Design review of an antibody Fv against KhpA

An arginine projecting from a helix marked the site on KhpA, a bacterial RNA-binding protein. The starting antibody Fv spanned that helix, the neighbouring strands and a proline-containing loop.

Target: MTEARNSDPASLVEYIARSLVRNPDDVQVLPVKSPASLILELRVNKDDIGMIIGKGGRIAKAVRVLLNAISVKKIILDDGREERYQKVLLEIVDEA

Starting design: VH: EVKLVESEGGLVQPGSSMKFSCTASGFFFDNYWMAWVRQVPGKGLEWVANIEGLSLYIDYLDSLKSRFIISRDNAKNILYLQMSSLKSEDTATYYCARSDSVGRGRYWGQGTTLTVSS VL: DIVMTQSQKFMSTSVGDRVSVTCKASQNINNFLAWYQQKPGQSPKALIYSASNRYSGVPDRFTGSGSGTDFTLTINNVQSEDLAYFCQQTYNFPFTFGGGTKLEIK

Computed backbone of the complex, before any changes:
Amino acid sequence: MTEARNSDPASLVEYIARSLVRNPDDVQVLPVKSPASLILELRVNKDDIGMIIGKGGRIAKAVRVLLNAISVKKIILDDGREERYQKVLLEIVDEA
Amino acid sequence: EVKLVESEGGLVQPGSSMKFSCTASGFFFDNYWMAWVRQVPGKGLEWVANIEGLSLYIDYLDSLKSRFIISRDNAKNILYLQMSSLKSEDTATYYCARSDSVGRGRYWGQGTTLTVSS
Amino acid sequence: DIVMTQSQKFMSTSVGDRVSVTCKASQNINNFLAWYQQKPGQSPKALIYSASNRYSGVPDRFTGSGSGTDFTLTINNVQSEDLAYFCQQTYNFPFTFGGGTKLEIK
């Protein structure tokens, strides 16, 4: 394989989340699109939410800073087209 | 317990300035978008401005962005709204809200009333 | 700006009834819709996000449905207080609200 597999923000979040949690197979990143923003909805096992947020919220904050700083604010659609966004935002889904 | 408490409102003349604050507790303040939403009595709600947890993004209602400034002090857990050149149409109850990236206001303060009247 | 329309400003009902509050968006907003309840003299209270998901602590007598442009909040077993219900699109800033629907209890 000659192409990079982690070329978009959703793959970055997924990689980080899988590296932090006890249940990596439960990690799901759903890209949700609005006109100006790519919202990355991160779902994890409920027992792993604390690992993603971190003490004092420091892990979640660091991920948000990274997403703000990345130069590649796009996703690749199923038909191969690119969509670009002004913002890439993380939402950690808290399912009670 | 999530708690949001807005500063005291007031009666001011057109052209005046006013600053609201909102003190937050019960959550990691700098992980959340915060917003100001206003309501004219008997009418609907209007999303005035919002600010990302680390101030990385700020959005304003276009008609207000020349006169209103949202800011936050994460060391003190305080959200601010600085309003200048006030007009009678700015008369409303102003709510501090804890939001997310798409404007879902999960928790709201009790509201604080601004009256702009000559 | 996306215009949110709640065509009925008032709805007459009785305690225990089932009512449906409607909301229409001026363009497709997928499921980016929230519902709020507001009691007289109080701030809004969040009920529903993403068109159909109840927040924790919201009774299951509140049910959200719809997608695209047409949305409904169904309220079973209406309570005895006069309450207002607002929809909000969460698709694009500014996150505009409907004008509200007030239930008038007979």

All structures and binding outcomes here were computed, and none was measured. Numbering runs sequentially along each chain, not by an antibody scheme. Binder residues carry VH or VL, and unprefixed residues belong to KhpA.

1. The first mutant made two swaps in CDR-H3, VH S101P and VH V102P. The serine had contacted Leu89 and hydrogen-bonded to Glu91, while the valine had rested on Ile39. Predicted binding was improved, and the mutant became the running best. VH Pro101 met Ile39 and Glu91, and VH Pro102 covered Leu89. Glu91 also traded an unfavourable neighbour, VH Asp100, for a salt bridge with VH Arg104. Together, the prolines may have held the loop in a shape that suited these strands.

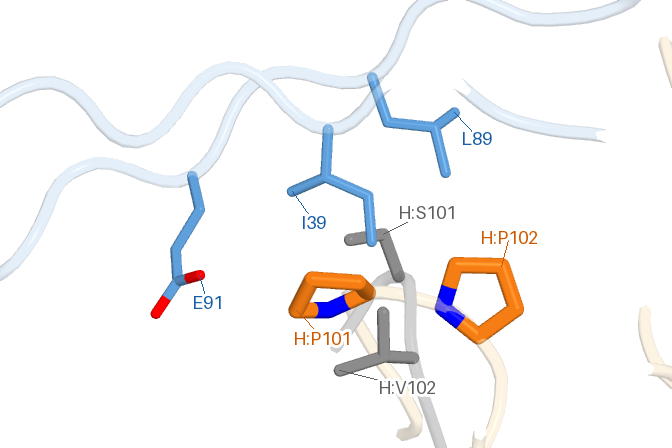
VH S101P and VH V102P beside Ile39, Leu89 and Glu91, with old side chains in gray, new ones in orange and target residues in blue. The close-ups each come from a single predicted structure, whose polar contacts are dashed; a bond that most other predictions lack is treated as absent in the text.

2. VH R104K changed the arginine paired with Glu91, and VL Y91W changed a tyrosine lying against Ser34 and Pro35. This mutant scored above the running best, so both swaps were kept. The lysine preserved the salt bridge, and the tryptophan met the same loop residues. A broader ring may have covered them better, but the contacts did not show which swap mattered.

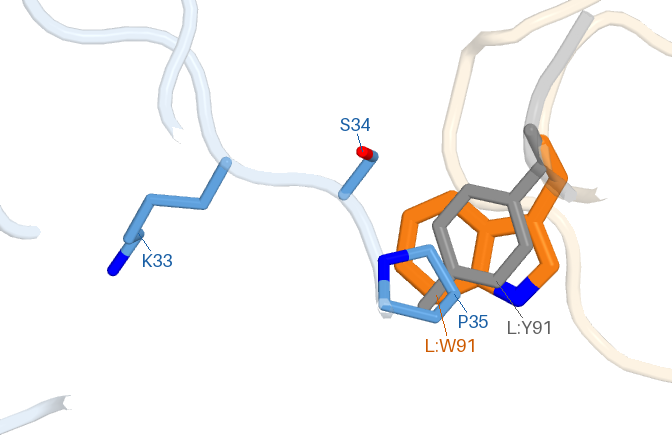
VL Y91W beside Lys33, Ser34 and Pro35.

3. VH L54D replaced a leucine resting against Lys61, and VH D100I replaced an aspartate that only grazed Leu90. The result was a large predicted loss. No reliable complex emerged, leaving the cause open.

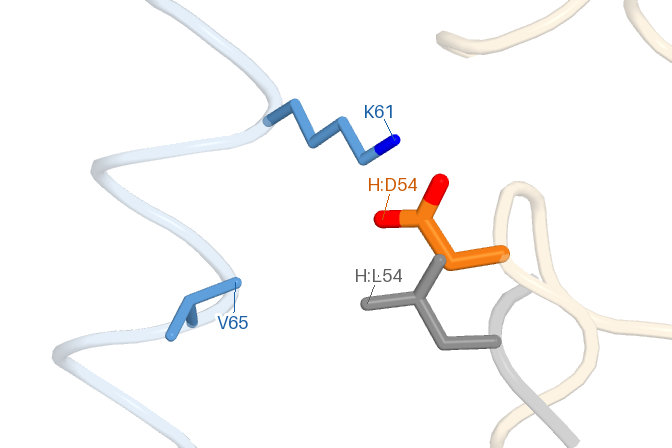
VH L54D near Lys61 and Val65.

4. VH F28T removed a ring spanning Ile53, Gly56 and Gly57, while VH P101T removed the proline beside Ile39 and Glu91. The pair ranked worse than the running best. VH Thr101 kept the proline's partners, but VH Thr28 scarcely reached Gly56, and VH Asn31 lost hydrogen bonds to Lys61 and Arg64. Glycines leave backbone exposed, which a flat ring probably covered better than a short side chain could.

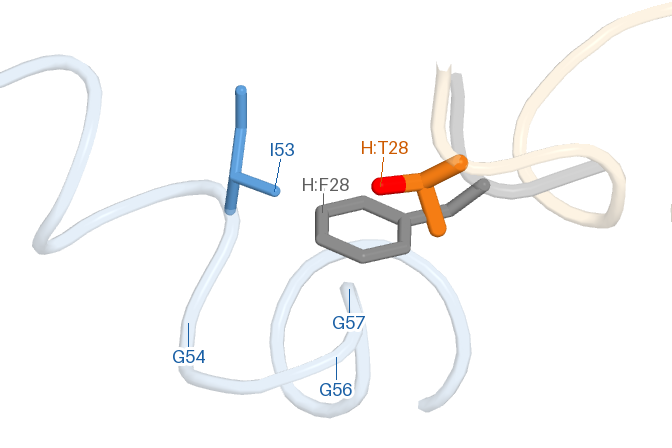
VH F28T with Ile53, Gly54, Gly56 and Gly57.

5. VH L54F, VL S56V and VL W91D came together. The leucine had contacted Lys61, the serine had brushed Ala96, and the tryptophan had covered Ser34 and Pro35. The mutant scored far below the running best and could not be placed on the target with confidence. Exchanging a large ring for a charge beside Pro35 was a plausible cost, though the other swaps may have contributed.

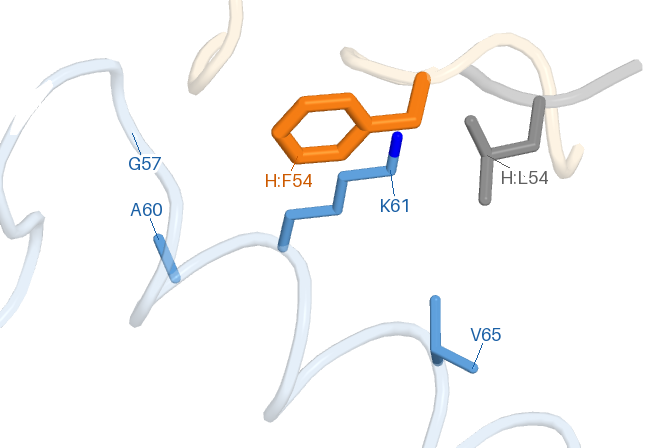
VH L54F near Gly57, Ala60, Lys61 and Val65.

6. VH N31V replaced an asparagine that hydrogen-bonded to Arg64 and to the backbone of Gly57 and Lys61. Alongside it, VH P102T replaced the proline on Leu89. These swaps were expected to reduce affinity. The valine met Gly57 and Ala60, keeping only its backbone hydrogen bond to Arg64. The threonine left Leu89, and the bridge from VH Lys104 to Glu91 disappeared, suggesting that CDR-H3 had shifted.

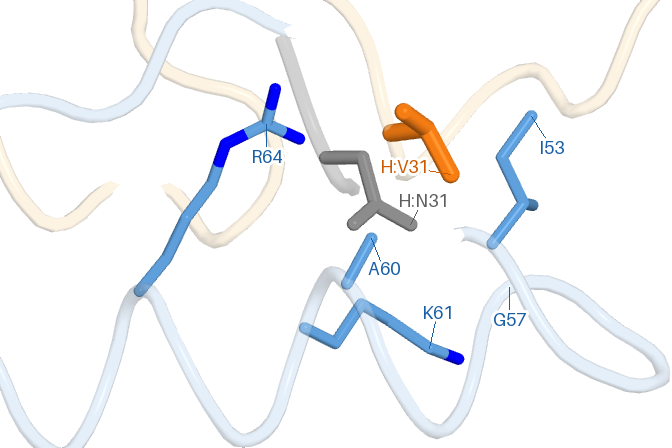
VH N31V among Gly57, Ala60, Lys61 and Arg64.

7. VH N31F changed the same hydrogen-bonding asparagine, and VH L56I changed a leucine next to Asn68. Predicted binding was reduced. The phenylalanine reached Ala60, Lys61, Arg64 and Ile92, the isoleucine stayed on Asn68, and VH Asp100 gained a salt bridge to Arg64. These additions did not explain the decline, which might have reflected lost hydrogen bonds or an awkward fit of either side chain.

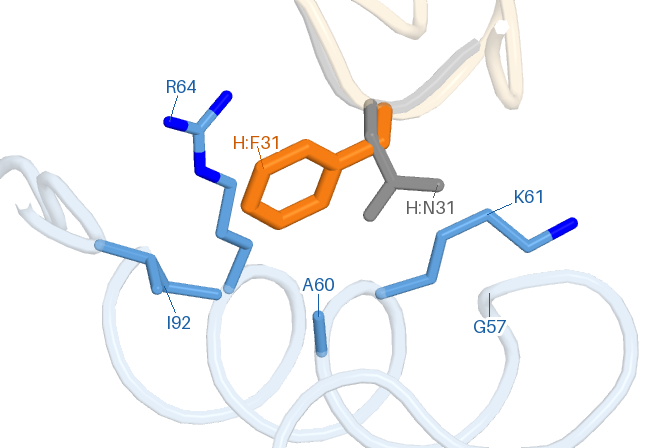
VH N31F with Ala60, Lys61, Arg64 and Ile92.

8. VH F28N and VH Y57A each replaced an aromatic residue. The phenylalanine had covered Ile53, Gly56 and Gly57, and the tyrosine had lain against Asn68 and Lys87, hydrogen-bonding to the former. A predicted loss followed. VH Asn28 held only Gly56, and VH Ala57 hardly reached Lys87. A new salt bridge from VH Asp59 to Lys87 apparently could not make up for the missing ring surfaces.

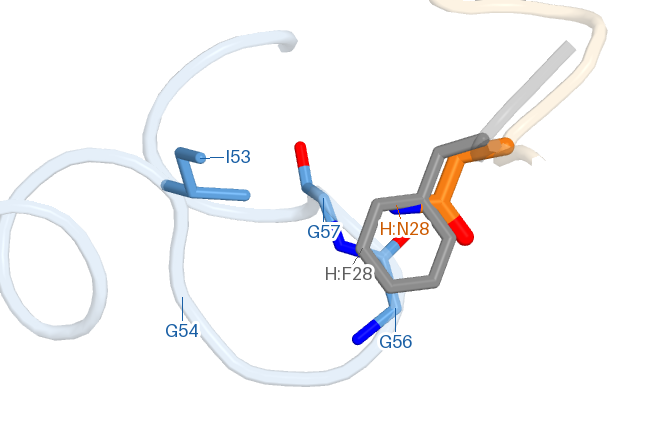
VH F28N beside Ile53, Gly54, Gly56 and Gly57.

9. VH K104H altered the salt-bridge partner of Glu91, and VL F32E altered a ring lying along Val32, Lys33 and Ser34. The mutant ranked far worse, and its position on the target was uncertain. Histidine is mostly uncharged at neutral pH, and glutamate is a poor cover for valine, so either swap could have been responsible.

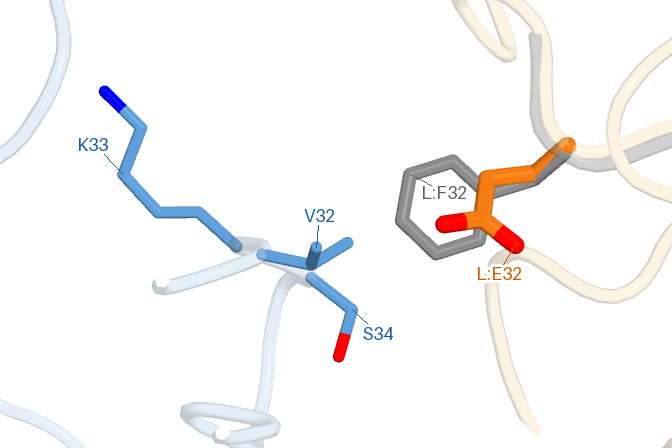
VL F32E, overlaid on the earlier design's pose, with Val32, Lys33 and Ser34.

10. VH N31D put an acid in place of the asparagine bonded to Gly57, Lys61 and Arg64, while VH P102L replaced the proline covering Leu89. The combination scored below the running best. The aspartate only skimmed Arg64 despite their opposite charges, and the leucine settled on Ile39. As with threonine at VH 102, the bridge from VH Lys104 to Glu91 was lost, hinting that the proline helped position the loop.

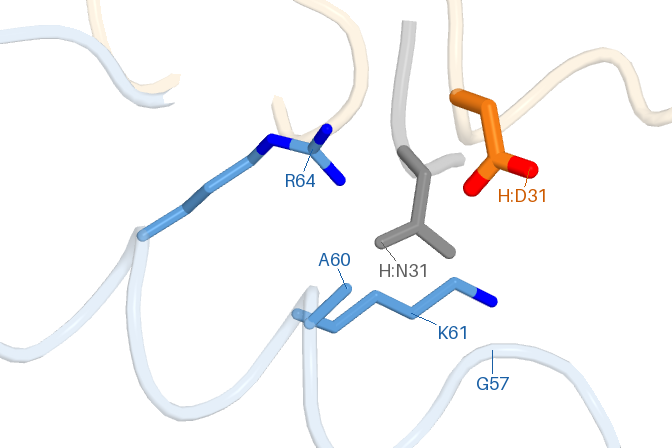
VH N31D near Gly57, Ala60, Lys61 and Arg64.

11. VH N31L exchanged that same asparagine, and VL F93D exchanged a phenylalanine with no lasting target contact. The pair was expected to enhance affinity and was carried forward. VH Leu31 lay against Ala60, Lys61 and Arg64, retaining the backbone hydrogen bond to the arginine, while VL Asp93 just brushed Lys87. Salt bridges formed from VH Asp59 to Lys87 and from VH Asp100 to Arg64. Leucine may have suited the nonpolar stems of the basic residues, and the added acid may have complemented Lys87. Because phenylalanine at VH 31 had made similar contacts in a losing mutant, nonpolar contact alone was an incomplete explanation.

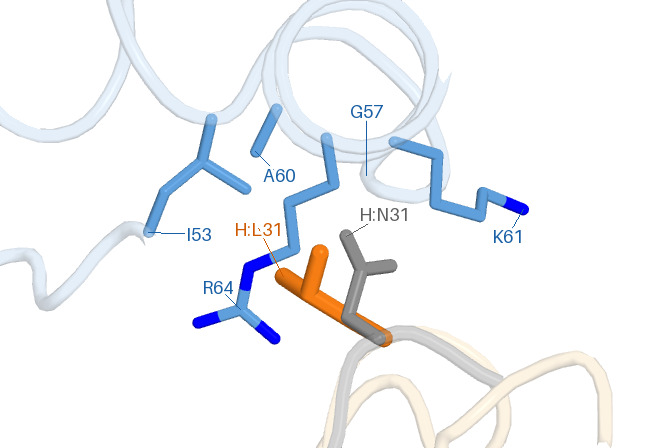
VH N31L among Gly57, Ala60, Lys61 and Arg64.

12. VH L31H replaced the leucine on Ala60, Lys61 and Arg64, and VH K104Y replaced the lysine paired with Glu91. Against the new running best, predicted binding was reduced. The histidine met only Gly57, the tyrosine found no stable partner, and VH Phe28 came away from its patch. Lost helix contact and the missing salt bridge probably shared the cost.

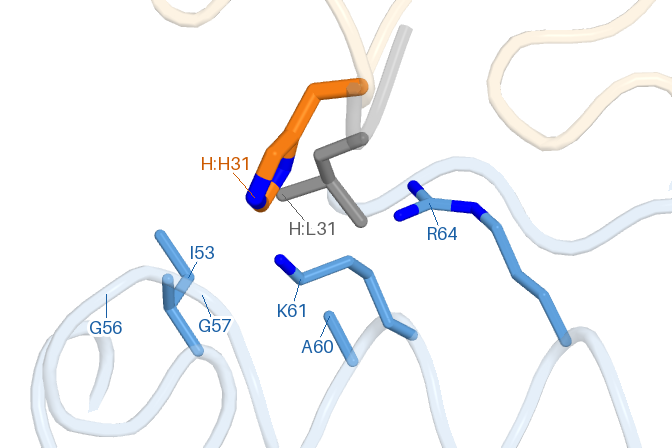
VH L31H with Ile53, Gly56, Gly57, Ala60, Lys61 and Arg64.

13. VH Y57F took the hydroxyl from a tyrosine now resting on Lys87. VL W91I replaced the tryptophan that covered Ser34 and Pro35 and made a backbone hydrogen bond to Ser34. The predicted loss was large. VH Phe57 kept Lys87 and added Asn68. VL Ile91 stayed on the loop without the hydrogen bond, while VL Phe95 left Ala36, and VH Arg106 and VL Ser56 left Glu95. This pattern pointed toward the VL swap without isolating it.

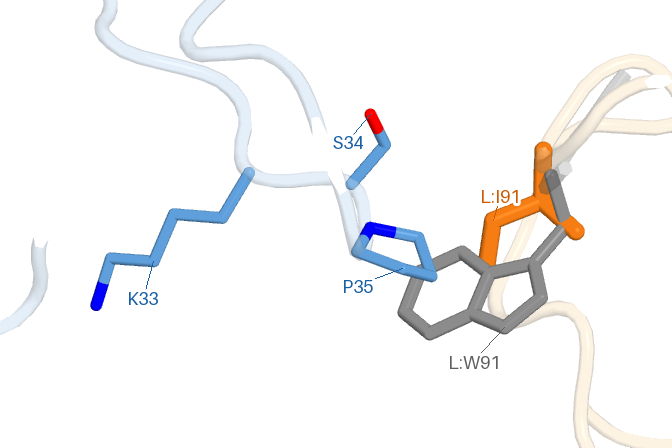
VL W91I beside Lys33, Ser34 and Pro35.

14. VH P101T changed the proline against Ile39 and Glu91, and VL W91Y returned the tryptophan on Ser34 and Pro35 to tyrosine. This mutant ranked far worse. Both positions kept their neighbours, but the hydrogen bond to Ser34 vanished, and VH Asp100 lost its bridge to Arg64 and approached the like-charged Glu91. A looser CDR-H3 and a smaller VL ring may both have counted.

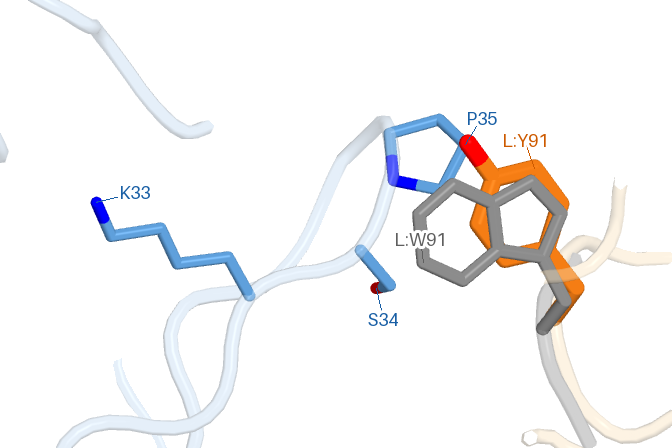
VL W91Y next to Lys33, Ser34 and Pro35.

15. VH Y57Q replaced the tyrosine on Lys87, and VH P102Y replaced the proline on Leu89. Predicted binding was sharply reduced. The glutamine kept Lys87 and hydrogen-bonded to Asn68, while the new tyrosine met Val32 and Ile39 and hydrogen-bonded to Glu41. However, it gave up Leu89, and VH Leu31 lost its packing against Ala60 and Arg64. The new hydrogen bonds seemed to come at the expense of the wider fit.

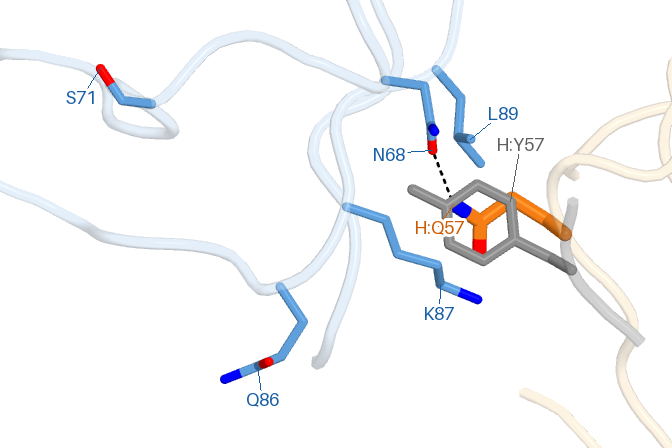
VH Y57Q near Asn68, Ser71, Lys87 and Leu89.

16. VH L56W, VH Y57F and VL N92M changed residues that had touched Asn68, Lys87 and Pro35, respectively. They brought a predicted gain, and all were kept. VH Trp56 spread over Asn68, Ala69 and Val72, VH Phe57 met Asn68, Ser71, Val72 and Lys87, and VL Met92 remained on Pro35. Broader nonpolar coverage of the helix was a likely reason, although no swap could be credited alone. The presence of VH Y57F here also strengthened the suspicion that VL W91I had hurt mutant 13.

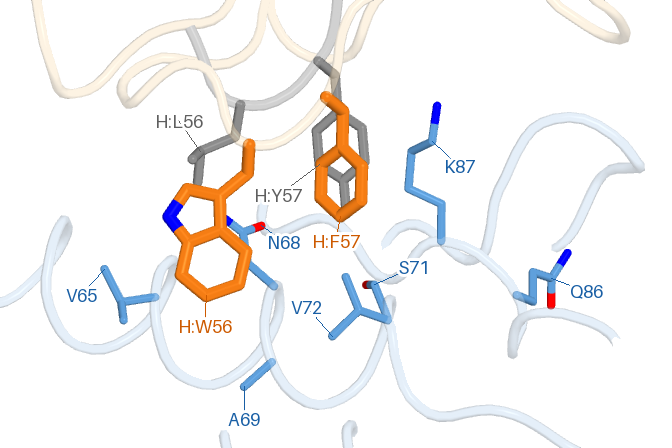
VH Y57F and VH L56W with Asn68, Ala69, Ser71, Val72 and Lys87.

Mutant 16 was the best design overall, ranking far better than the start with a confidently predicted interface. It carried VH N31L, L56W, Y57F, S101P, V102P and R104K, together with VL Y91W, N92M and F93D.

Final design: VH: EVKLVESEGGLVQPGSSMKFSCTASGFFFDLYWMAWVRQVPGKGLEWVANIEGLSWFIDYLDSLKSRFIISRDNAKNILYLQMSSLKSEDTATYYCARSDPPGKGRYWGQGTTLTVSS VL: DIVMTQSQKFMSTSVGDRVSVTCKASQNINNFLAWYQQKPGQSPKALIYSASNRYSGVPDRFTGSGSGTDFTLTINNVQSEDLAYFCQQTWMDPFTFGGGTKLEIK

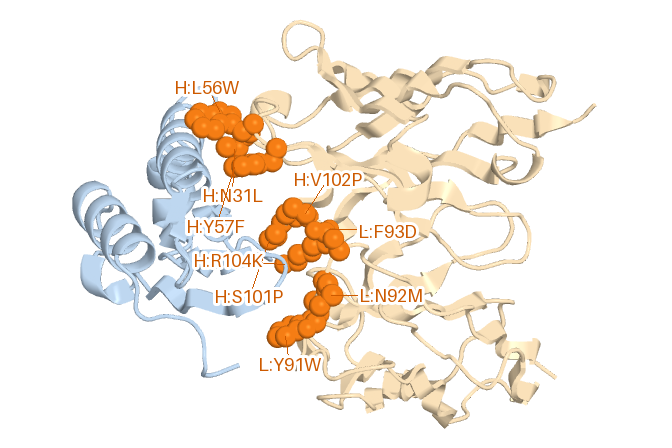
The final complex, with KhpA in pale blue, the Fv in pale orange and side chains that differ from the start as orange spheres.

Every mutant combined swaps, so the target's preferences at single positions remained inferences. Along the helix and its adjoining glycines, the predictions favoured nonpolar cover: phenylalanine at VH 28 over Ile53, Gly56 and Gly57, leucine at VH 31 against Ala60, Lys61 and Arg64, and aromatic rings at VH 56 and VH 57 around Asn68 and Val72. On the strands, they favoured prolines at VH 101 and VH 102 over Ile39 and Leu89. The stretch from Val32 to Pro35 was best served by phenylalanine at VL 32 and tryptophan at VL 91. Opposite charges completed the modelled interface, with VH Asp30, VH Asp59 and VH Asp100 facing Lys61, Lys87 and Arg64, and VH Lys104 and VH Arg106 facing Glu91 and Glu95.

The predictions argued against giving up the rings at VH 28, VH 57 or VL 32, shrinking VL Trp91, replacing either CDR-H3 proline, or removing the positive charge at VH 104. Both mutants that altered VH Leu54 also ranked far worse, for reasons left unresolved. Added contacts tended to be favoured only when the existing hold on the helix, strands and loop was largely preserved.